Fitting a nanobody to a BLUF domain-containing protein

A surface that mixes oily side chains with acids, bases and amides poses an awkward chemical problem. A binder gains by covering the oily parts, but every polar group it strips of water along the way needs a new partner. The target here, a BLUF domain-containing protein from Thalassolituus, presents such a surface to a nanobody. All structures and outcomes below are computed rather than measured, so real binding may differ.

The target sequence is: MNLVRLIYASHKTEFWNDLELGKLLESAQRFNKAKNLTGMLYFNRKYFLQCIEGQRDDVSALYSEIVKDKRHRDVQILAFEEIDEREMEHWNMCYLPDSQVTQSMVLKYTNGTDFDPFSMTGRGALNFMLNASRQLKASQRDVAEKPAGH

The starting nanobody is: QVQLVESGGGLVQAGGSLRLSCAASRRTSSLYLMAWFRQAPGKEREFVAKIYWSDGDTTYGDSVKGRFTISRDNAEYLVYLQMDSLKPEDTAVYYCAALYGELDGSNYLVYKYWGQGTQVTVSS

Computed backbone of the complex, before any changes:
């Protein structure tokens, strides 16, 4: 079995542009679908936190490209492990908006009041992203069920 | 369809103040951020300010930091740009922008919308 999970954190740089977020996600989702990669990406004004699941050689090759991307720096692996099953099989790349991060979640998974993924364990980062994704699904289901005006 | 309706532009003397507002017609929690940009004649579009909708966190362009304030009315889906200590160099068309993110099957898609712009003219 060659199924692996990679979790990494990094710093956002001046080359990041929020207005290109949609283009970035569409490109990542297309690439991941072609290689059966699944995962989640969280970021805020300072940090990226990403989880990627898939075949070891595909994940290893993707990580090599990730470290070359100038839109972030100080890339640090929080976990790289063989897994028996995916946790994120529904997502080619789920974006987790920082609206899913409350002060209680920050305290639960980090050392302080500011979100800092470099202070997380790999297991903590995984659980953080899974919790945030459940909140996102609940939020999006509520929006989809509401009438658009009359 | 998302419409962004800007208002509050006009003519003001240097040193004066002006407040722009922008209303987003789509009032959903999928709104990720709202922002102001500006474009003076013969220049490229310049980032002015943005506000993340979930927590109200803000970022400013270097040329306006300390003089301009972005704020929001979260319940009414309005964003404001308070412009103080205005200079002739602030003369431009000011554009409101909004990004929405939504789940579509197994993908998260982001949609970008622009307003039509409002003219701000600062006389010396």
């Amino acid at each position: 079995m060659n199924l692996v999970r990679l979790i990494y954190a990094s710093h956002k740089t001046e080359f990041w542009n929020d207005l290109e977020l949609g283009k970035l996600l569409e490109s990542a989702q297309r690439f991941n679908k072609a290689k059966n990669l699944t995962g989640m990406l969280y970021f805020n004004r300072k940090y990226f936190l990403q989880c990627i699941e898939g075949q070891r050689d595909d994940v290893s090759a993707l990580y090599s490209e990730i470290v070359k991307d100038k839109r972030h720096r100080d890339v640090q692996i929080l976990a790289f492990e063989e897994i028996d099953e995916r946790e994120m099989e529904h997502w080619n790349m789920c974006y987790l908006p920082d609206s899913q991060v409350t002060q209680s979640m920050v305290l639960k998974y980090t050392n302080g009041t500011d979100f800092d993924p470099f202070s997380m364990t790999g297991r903590g980062a995984l659980n953080f992203m899974l919790n945030a994704s459940r909140q996102l699904k609940a939020s999006q289901r509520d929006v989809a069920e509401k009438p658009a005006g009359h | 369809q998302v419409q962004l309706v800007e208002s509050g532009g006009g003519l003001v003397q240097a040193g004066g103040s002006l407040r722009l507002s922008c209303a987003a017609s789509r009032r959903t929690s999928s709104l990720y951020l709202m922002a102001w940009f500006r474009q003076a004649p013969g220049k490229e579009r310049e980032f002015v300010a943005k506000i993340y909708w979930s927590d109200g966190d803000t970022t400013y362009g270097d040329s306006v930091k300390g003089r301009f304030t972005i704020s929001r009315d979260n319940a009414e889906y309005l964003v404001y740009l308070q412009m103080d200590s205005l200079k002739p160099e602030d003369t431009a068309v000011y554009y409101c922008a909004a990004l929405y993110g939504e789940l579509d099957g197994s993908n998260y898609l982001v949609y970008k919308y622009w307003g039509q712009g409002t003219q701000v003219t600062v006389s010396s």

Residues are numbered sequentially along each chain, not by an antibody scheme. The nanobody's three binding loops are CDR1, CDR2 and CDR3. Each trial makes one replacement in the running best, which at first is the starting design.

Trial 1 is Tyr108Thr in CDR3. The tyrosine lies against target Tyr95 and Leu136, and its backbone hydrogen bonds to target Gln29. With Tyr108Thr, predicted binding comes out weaker than for the running best. The variant cannot be placed reliably on the target, so its contacts are unknown, but threonine is probably too short to cover the same surface. Tyrosine stays.

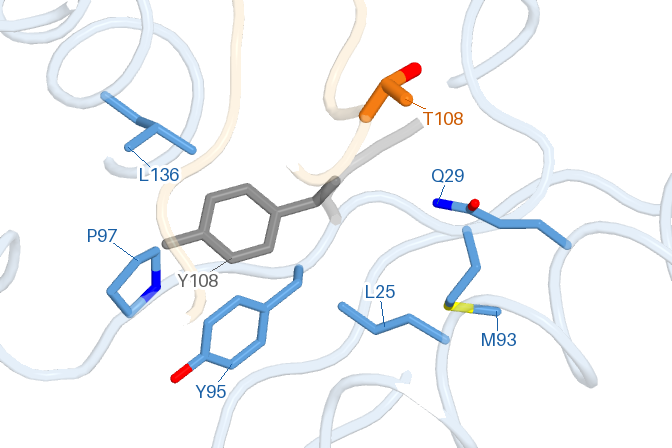
Tyr108Thr is shown with the old side chain in gray, the new one in orange, and target residues including Gln29, Tyr95 and Leu136 in blue. These views use one predicted model apiece and draw its polar contacts as dashes; the text follows the consensus of the predictions, so the two can differ.

Trial 2 is Gly101Leu, at a CDR3 glycine that only grazes target Gln140. For this binder, Gly101Leu is predicted to hinder binding, and it is dropped. No dependable arrangement of the complex emerges. Glycine fits tight spaces and allows unusual backbone angles, and the loop may need either property.

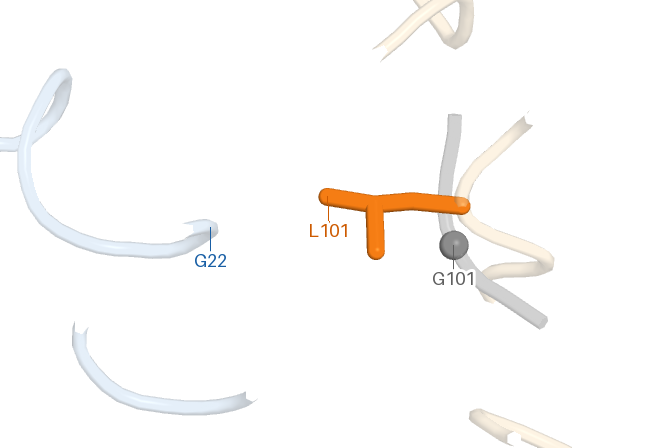
Gly101Leu is shown with target Gly22.

Trial 3 is Thr28Pro in CDR1, where the threonine has no lasting contact with the target. The binder bearing Thr28Pro is expected to stick less well than the running best, so threonine remains. The variant's placement is uncertain, and contacts do not explain the loss. Proline's ring restricts the backbone, which could distort CDR1.

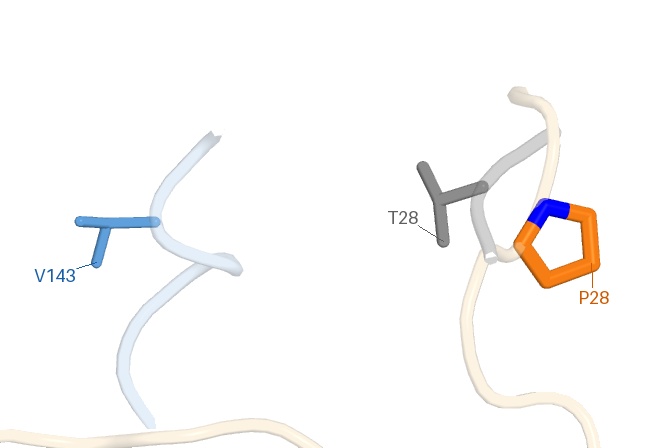
Thr28Pro is shown with target Val143.

Trial 4 is Lys50Arg in CDR2. The lysine forms a salt bridge, a close pairing of opposite charges, with target Asp18. Modelled binding after Lys50Arg is weaker, and lysine is retained. There is no trustworthy structure to inspect. Since arginine keeps the positive charge, the likely difficulty is fitting its longer reach and broad, flat tip.

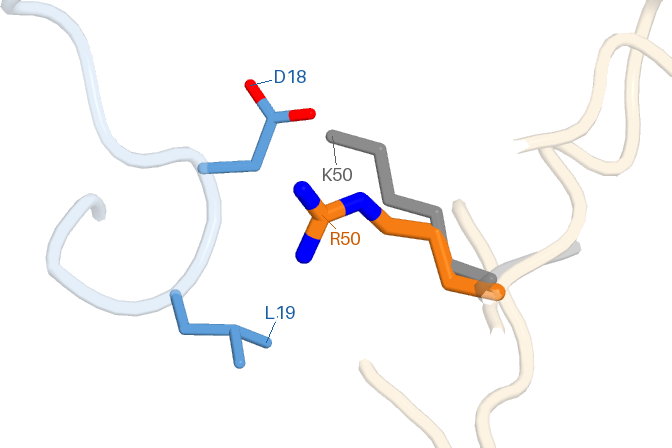
Lys50Arg is shown with target Asp18 and Leu19.

Trial 5 is Ser106Asp in CDR3, where the serine brushes target His90, Trp91 and Asn92. I'd call Ser106Asp neutral for predicted binding. The aspartate rests against His90, suggesting that another small polar residue fits here without adding much. The running best keeps its serine.

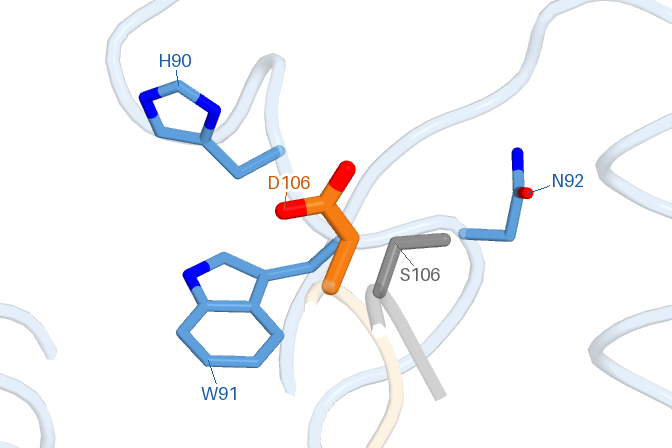
Ser106Asp is shown with target His90, Trp91 and Asn92.

Trial 6 is Val110Pro. This CDR3 valine sits against Leu21, Gly22 and Leu25 on a target helix. With proline there, computed binding drops, so valine stays. The new contacts cannot be assigned with confidence. Proline is also nonpolar, but it may bend the backbone away from the helix or cover the leucines less well.

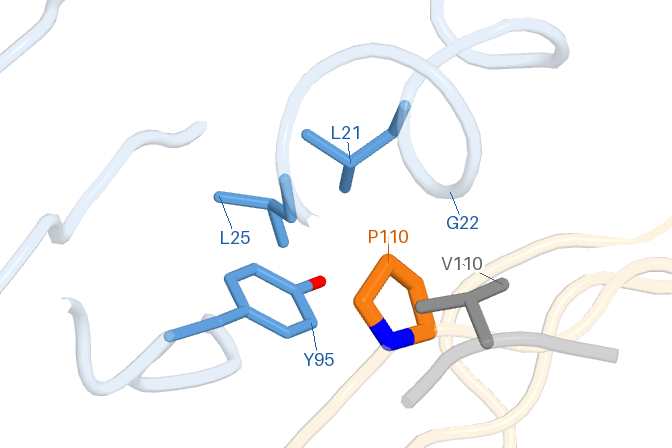
Val110Pro is shown with target Leu21, Gly22, Leu25 and Tyr95.

Trial 7 is Gly101Arg, at the glycine that skims target Gln140. With Gly101Arg, predicted binding comes out far weaker than for the running best, and no clear binding geometry appears. Both an oily and a charged side chain have now cost something here, which points to limited room or a backbone that needs glycine. Arginine's length and charge may add to the penalty. Glycine is kept.

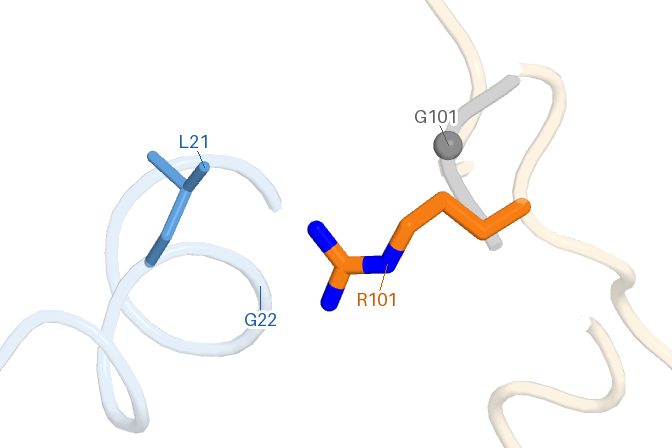
Gly101Arg is shown with target Leu21 and Gly22.

Trial 8 is Tyr32Ile in CDR1, where the tyrosine leans on target Tyr95. For this binder, Tyr32Ile is predicted to be binding-neutral. Isoleucine makes no persistent contact, so the contact it removes seems to contribute little in this design. A residue can touch the target without being essential. The running best is unchanged.

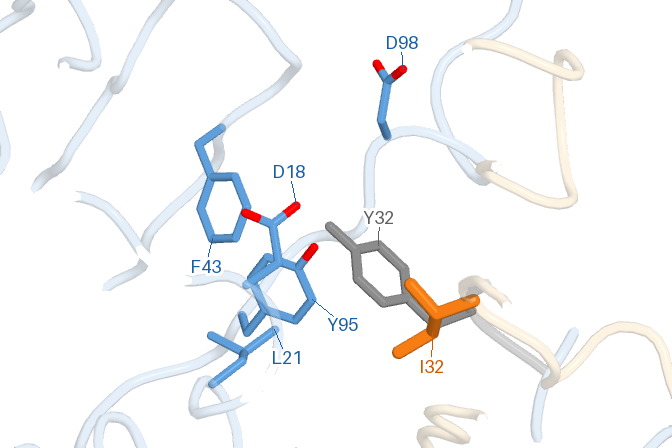
Tyr32Ile is shown with target residues including Asp18, Leu21 and Tyr95.

Trial 9 is Tyr108His, which puts a different ring in place of the one touching target Tyr95 and Leu136. The binder bearing Tyr108His is expected to stick worse than the running best, and it is set aside. Its position on the target is unresolved. Histidine is smaller and more polar than tyrosine, so this result and the threonine result together suggest a need for broad hydrophobic coverage.

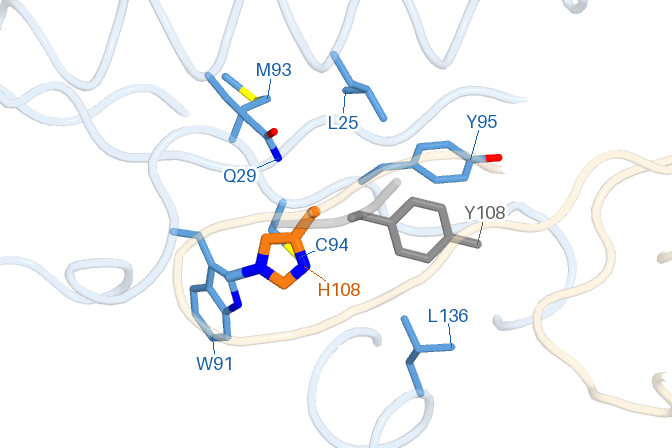
Tyr108His is shown with target residues including Gln29, Tyr95 and Leu136.

Trial 10 is Lys112His in CDR3. The lysine lies along target Leu19 and hydrogen bonds to its backbone. Computed binding after Lys112His is weaker, so lysine remains. The complex is too uncertain to read, but a shorter, mostly uncharged histidine may be unable to make the same hydrogen bond.

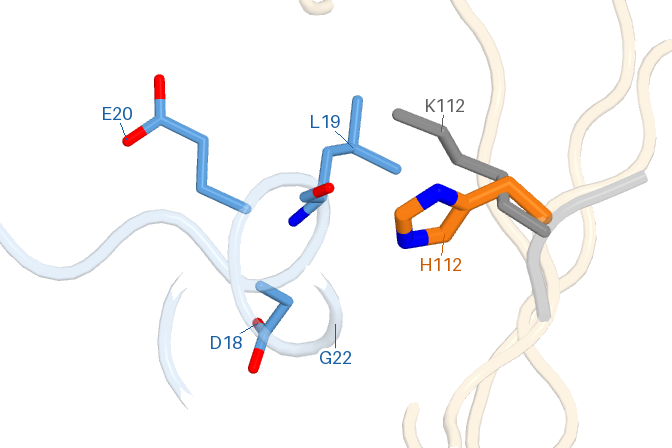
Lys112His is shown with target Asp18, Leu19, Glu20 and Gly22.

Trial 11 is Tyr52Lys in CDR2, where the tyrosine presses against target Asp18 and hydrogen bonds to it. I'd call Tyr52Lys a winner for predicted binding, and the variant becomes the running best. The lysine makes only glancing contact with target Asp18, Phe43, Asn44 and Asp98. Elsewhere, binder Leu33, Phe47 and Lys50 close onto target Leu19, while binder Lys112 no longer lies against it. Removing the ring may let the nanobody settle around that leucine, and a positive charge may suit the nearby aspartates.

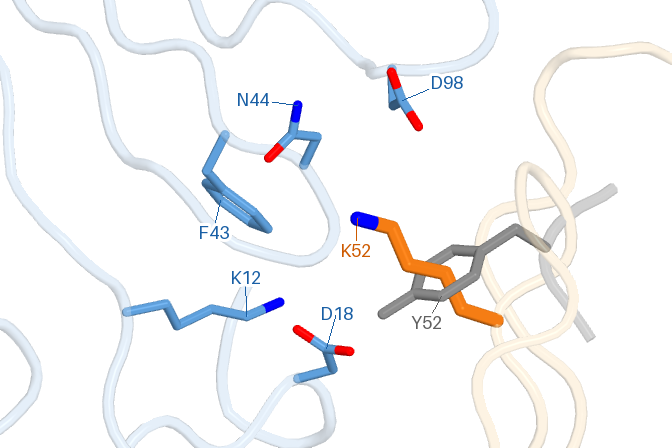
Tyr52Lys is shown with target Lys12, Asp18, Phe43, Asn44 and Asp98.

Trial 12 is Ser106Val. In the new running best, the serine hydrogen bonds to the backbone of target His90, and its own backbone pairs with that of target Asn92. With valine there, modelled binding drops sharply, and the variant has no reliable placement. Valine's branched, oily side chain cannot hydrogen bond and may crowd the neighboring backbones. Given that aspartate is tolerated in the starting design, the position seems to prefer small polar residues. Serine stays.

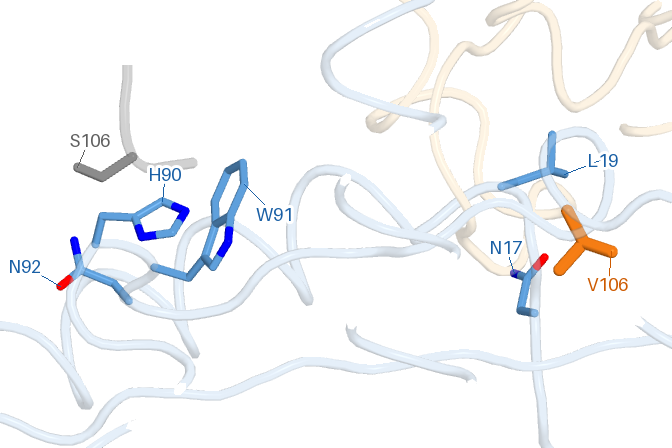
Ser106Val is laid onto the earlier design's pose, with target residues including His90, Trp91 and Asn92.

Trial 13 is Leu103Ile in CDR3. The leucine nestles among target Trp91, Leu136, Lys137 and Gln140, and its backbone hydrogen bonds to Gln140. With Leu103Ile, predicted binding comes out stronger than for the running best, and the replacement is carried forward alongside Tyr52Lys. Isoleucine still meets Trp91, Leu136 and Gln140, though without the hydrogen bond. Binder Thr28 now reaches target Val143, and binder Asn107 gains a hydrogen bond to target Asn92. Moving the side chain's branch nearer the backbone may adjust how the loops sit while preserving hydrophobic contact.

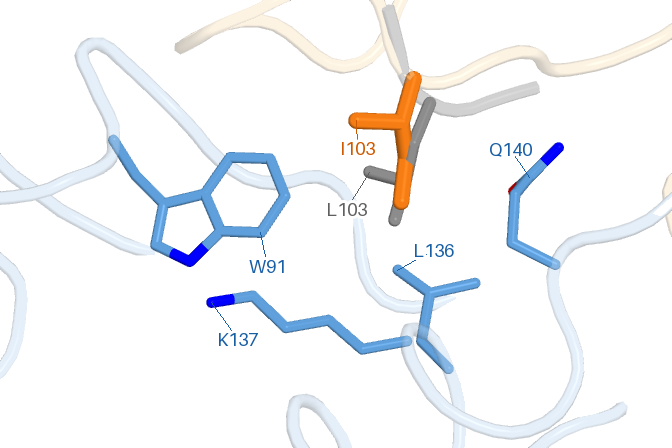
Leu103Ile is shown with target Trp91, Leu136, Lys137 and Gln140.

Trial 14 makes Tyr108Thr in this updated design. The tyrosine now covers target Pro97 as well as Tyr95 and Leu136, and its backbone still bonds to target Gln29. For this binder, Tyr108Thr is predicted to hinder binding greatly, and it is not kept. Threonine holds the Gln29 bond, touches target Cys94 and Tyr95, and hydrogen bonds to the Tyr95 backbone, but loses Pro97 and Leu136. The hydrogen bonds from binder Ser106 to target His90 and from binder Asn107 to target Asn92 also disappear. The ring may therefore both cover the target and brace its own loop.

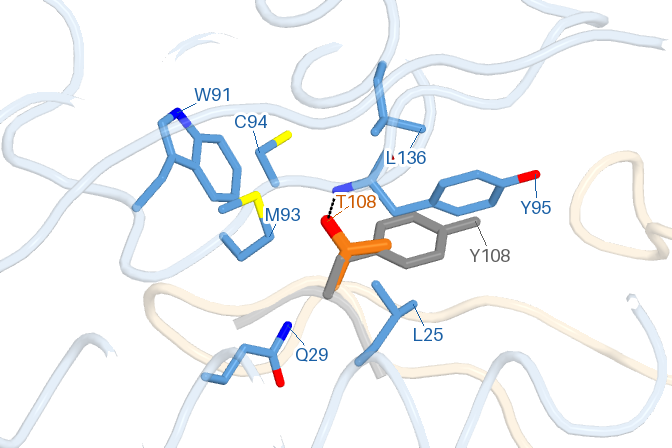
Tyr108Thr is shown with target residues including Gln29, Cys94, Tyr95 and Leu136.

Trial 15 is Leu109Val, at a CDR3 leucine that only just reaches target Gln29. The binder bearing Leu109Val is expected to stick better than the running best, and takes its place. Valine has no consistent contact with the target, so contacts do not account for the gain. It may favor a backbone shape that suits its binder neighbors, Tyr108 and Val110.

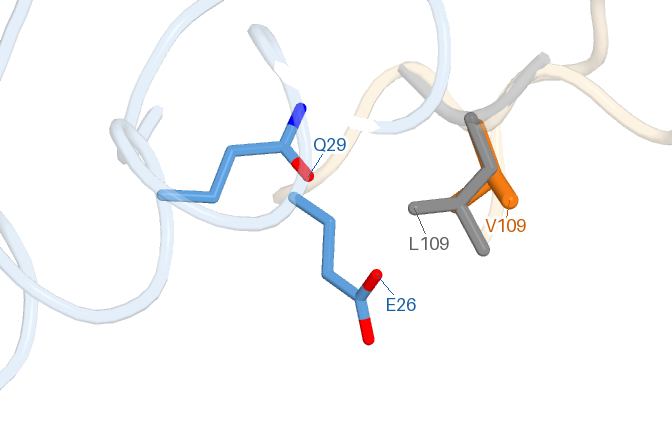
Leu109Val is shown with target Glu26 and Gln29.

Trial 16 is Tyr108Thr with valine now next door. The tyrosine again rests on target Tyr95, Pro97 and Leu136, with its backbone bonded to target Gln29. Predicted binding after Tyr108Thr is far weaker, and tyrosine stays. Threonine keeps the Gln29 bond, meets target Cys94 and Tyr95, and bonds to the Tyr95 backbone. This time nothing is lost elsewhere, which suggests that giving up the ring's hydrophobic coverage is costly in itself.

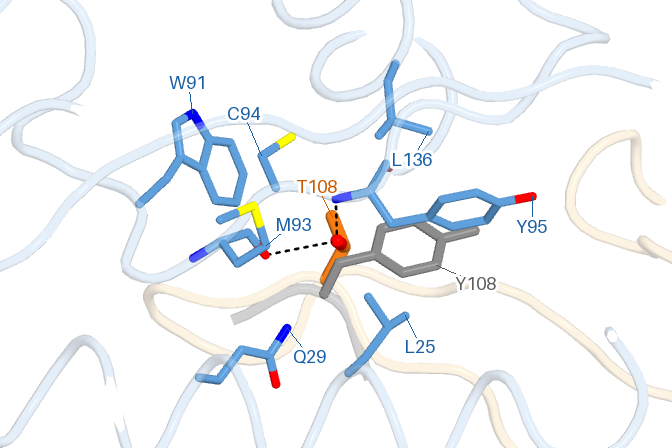
Tyr108Thr is shown with target residues including Leu25, Gln29, Tyr95 and Leu136.

The overall best design carries Tyr52Lys, Leu103Ile and Leu109Val. Its predicted binding is far better than that of the start, although confidence in the modelled interface is only moderate.

Its sequence is: QVQLVESGGGLVQAGGSLRLSCAASRRTSSLYLMAWFRQAPGKEREFVAKIKWSDGDTTYGDSVKGRFTISRDNAEYLVYLQMDSLKPEDTAVYYCAALYGEIDGSNYVVYKYWGQGTQVTVSS

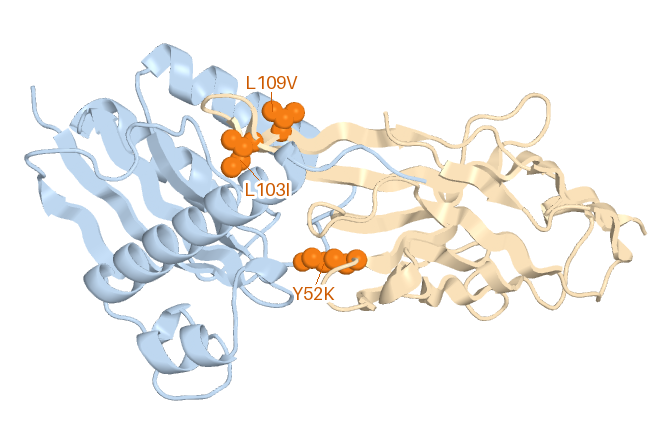
The whole final complex is shown with the target in pale blue, the binder in pale orange, and the side chains from Tyr52Lys, Leu103Ile and Leu109Val as orange spheres.

For this target, the predictions favor a CDR3 that combines hydrophobic coverage with backbone hydrogen bonding. That means a large aromatic side chain at binder position 108 against target Tyr95, Pro97 and Leu136, isoleucine at 103 against target Trp91 and Leu136, and valine at 110 against target Leu21 and Gly22. A small polar residue at 106 suits the target backbone at His90 and Asn92. Glycine at 101 and valine at 109 are also favored, perhaps for the shape they give the loop.

The favored binder also surrounds target Leu19 with Leu33, Phe37, Phe47 and Leu99, pairs Lys50 with target Asp18, and sets Asp55 and Asp57 against target Arg45, though of these binder residues only Lys50 is tested by replacement. Lysine is preferred to arginine at 50, to tyrosine at 52 and, in the starting design, to histidine at 112. The changes to avoid, by these predictions, are a smaller side chain at 108, bulk at 101, valine at 106, and proline at 28 or 110.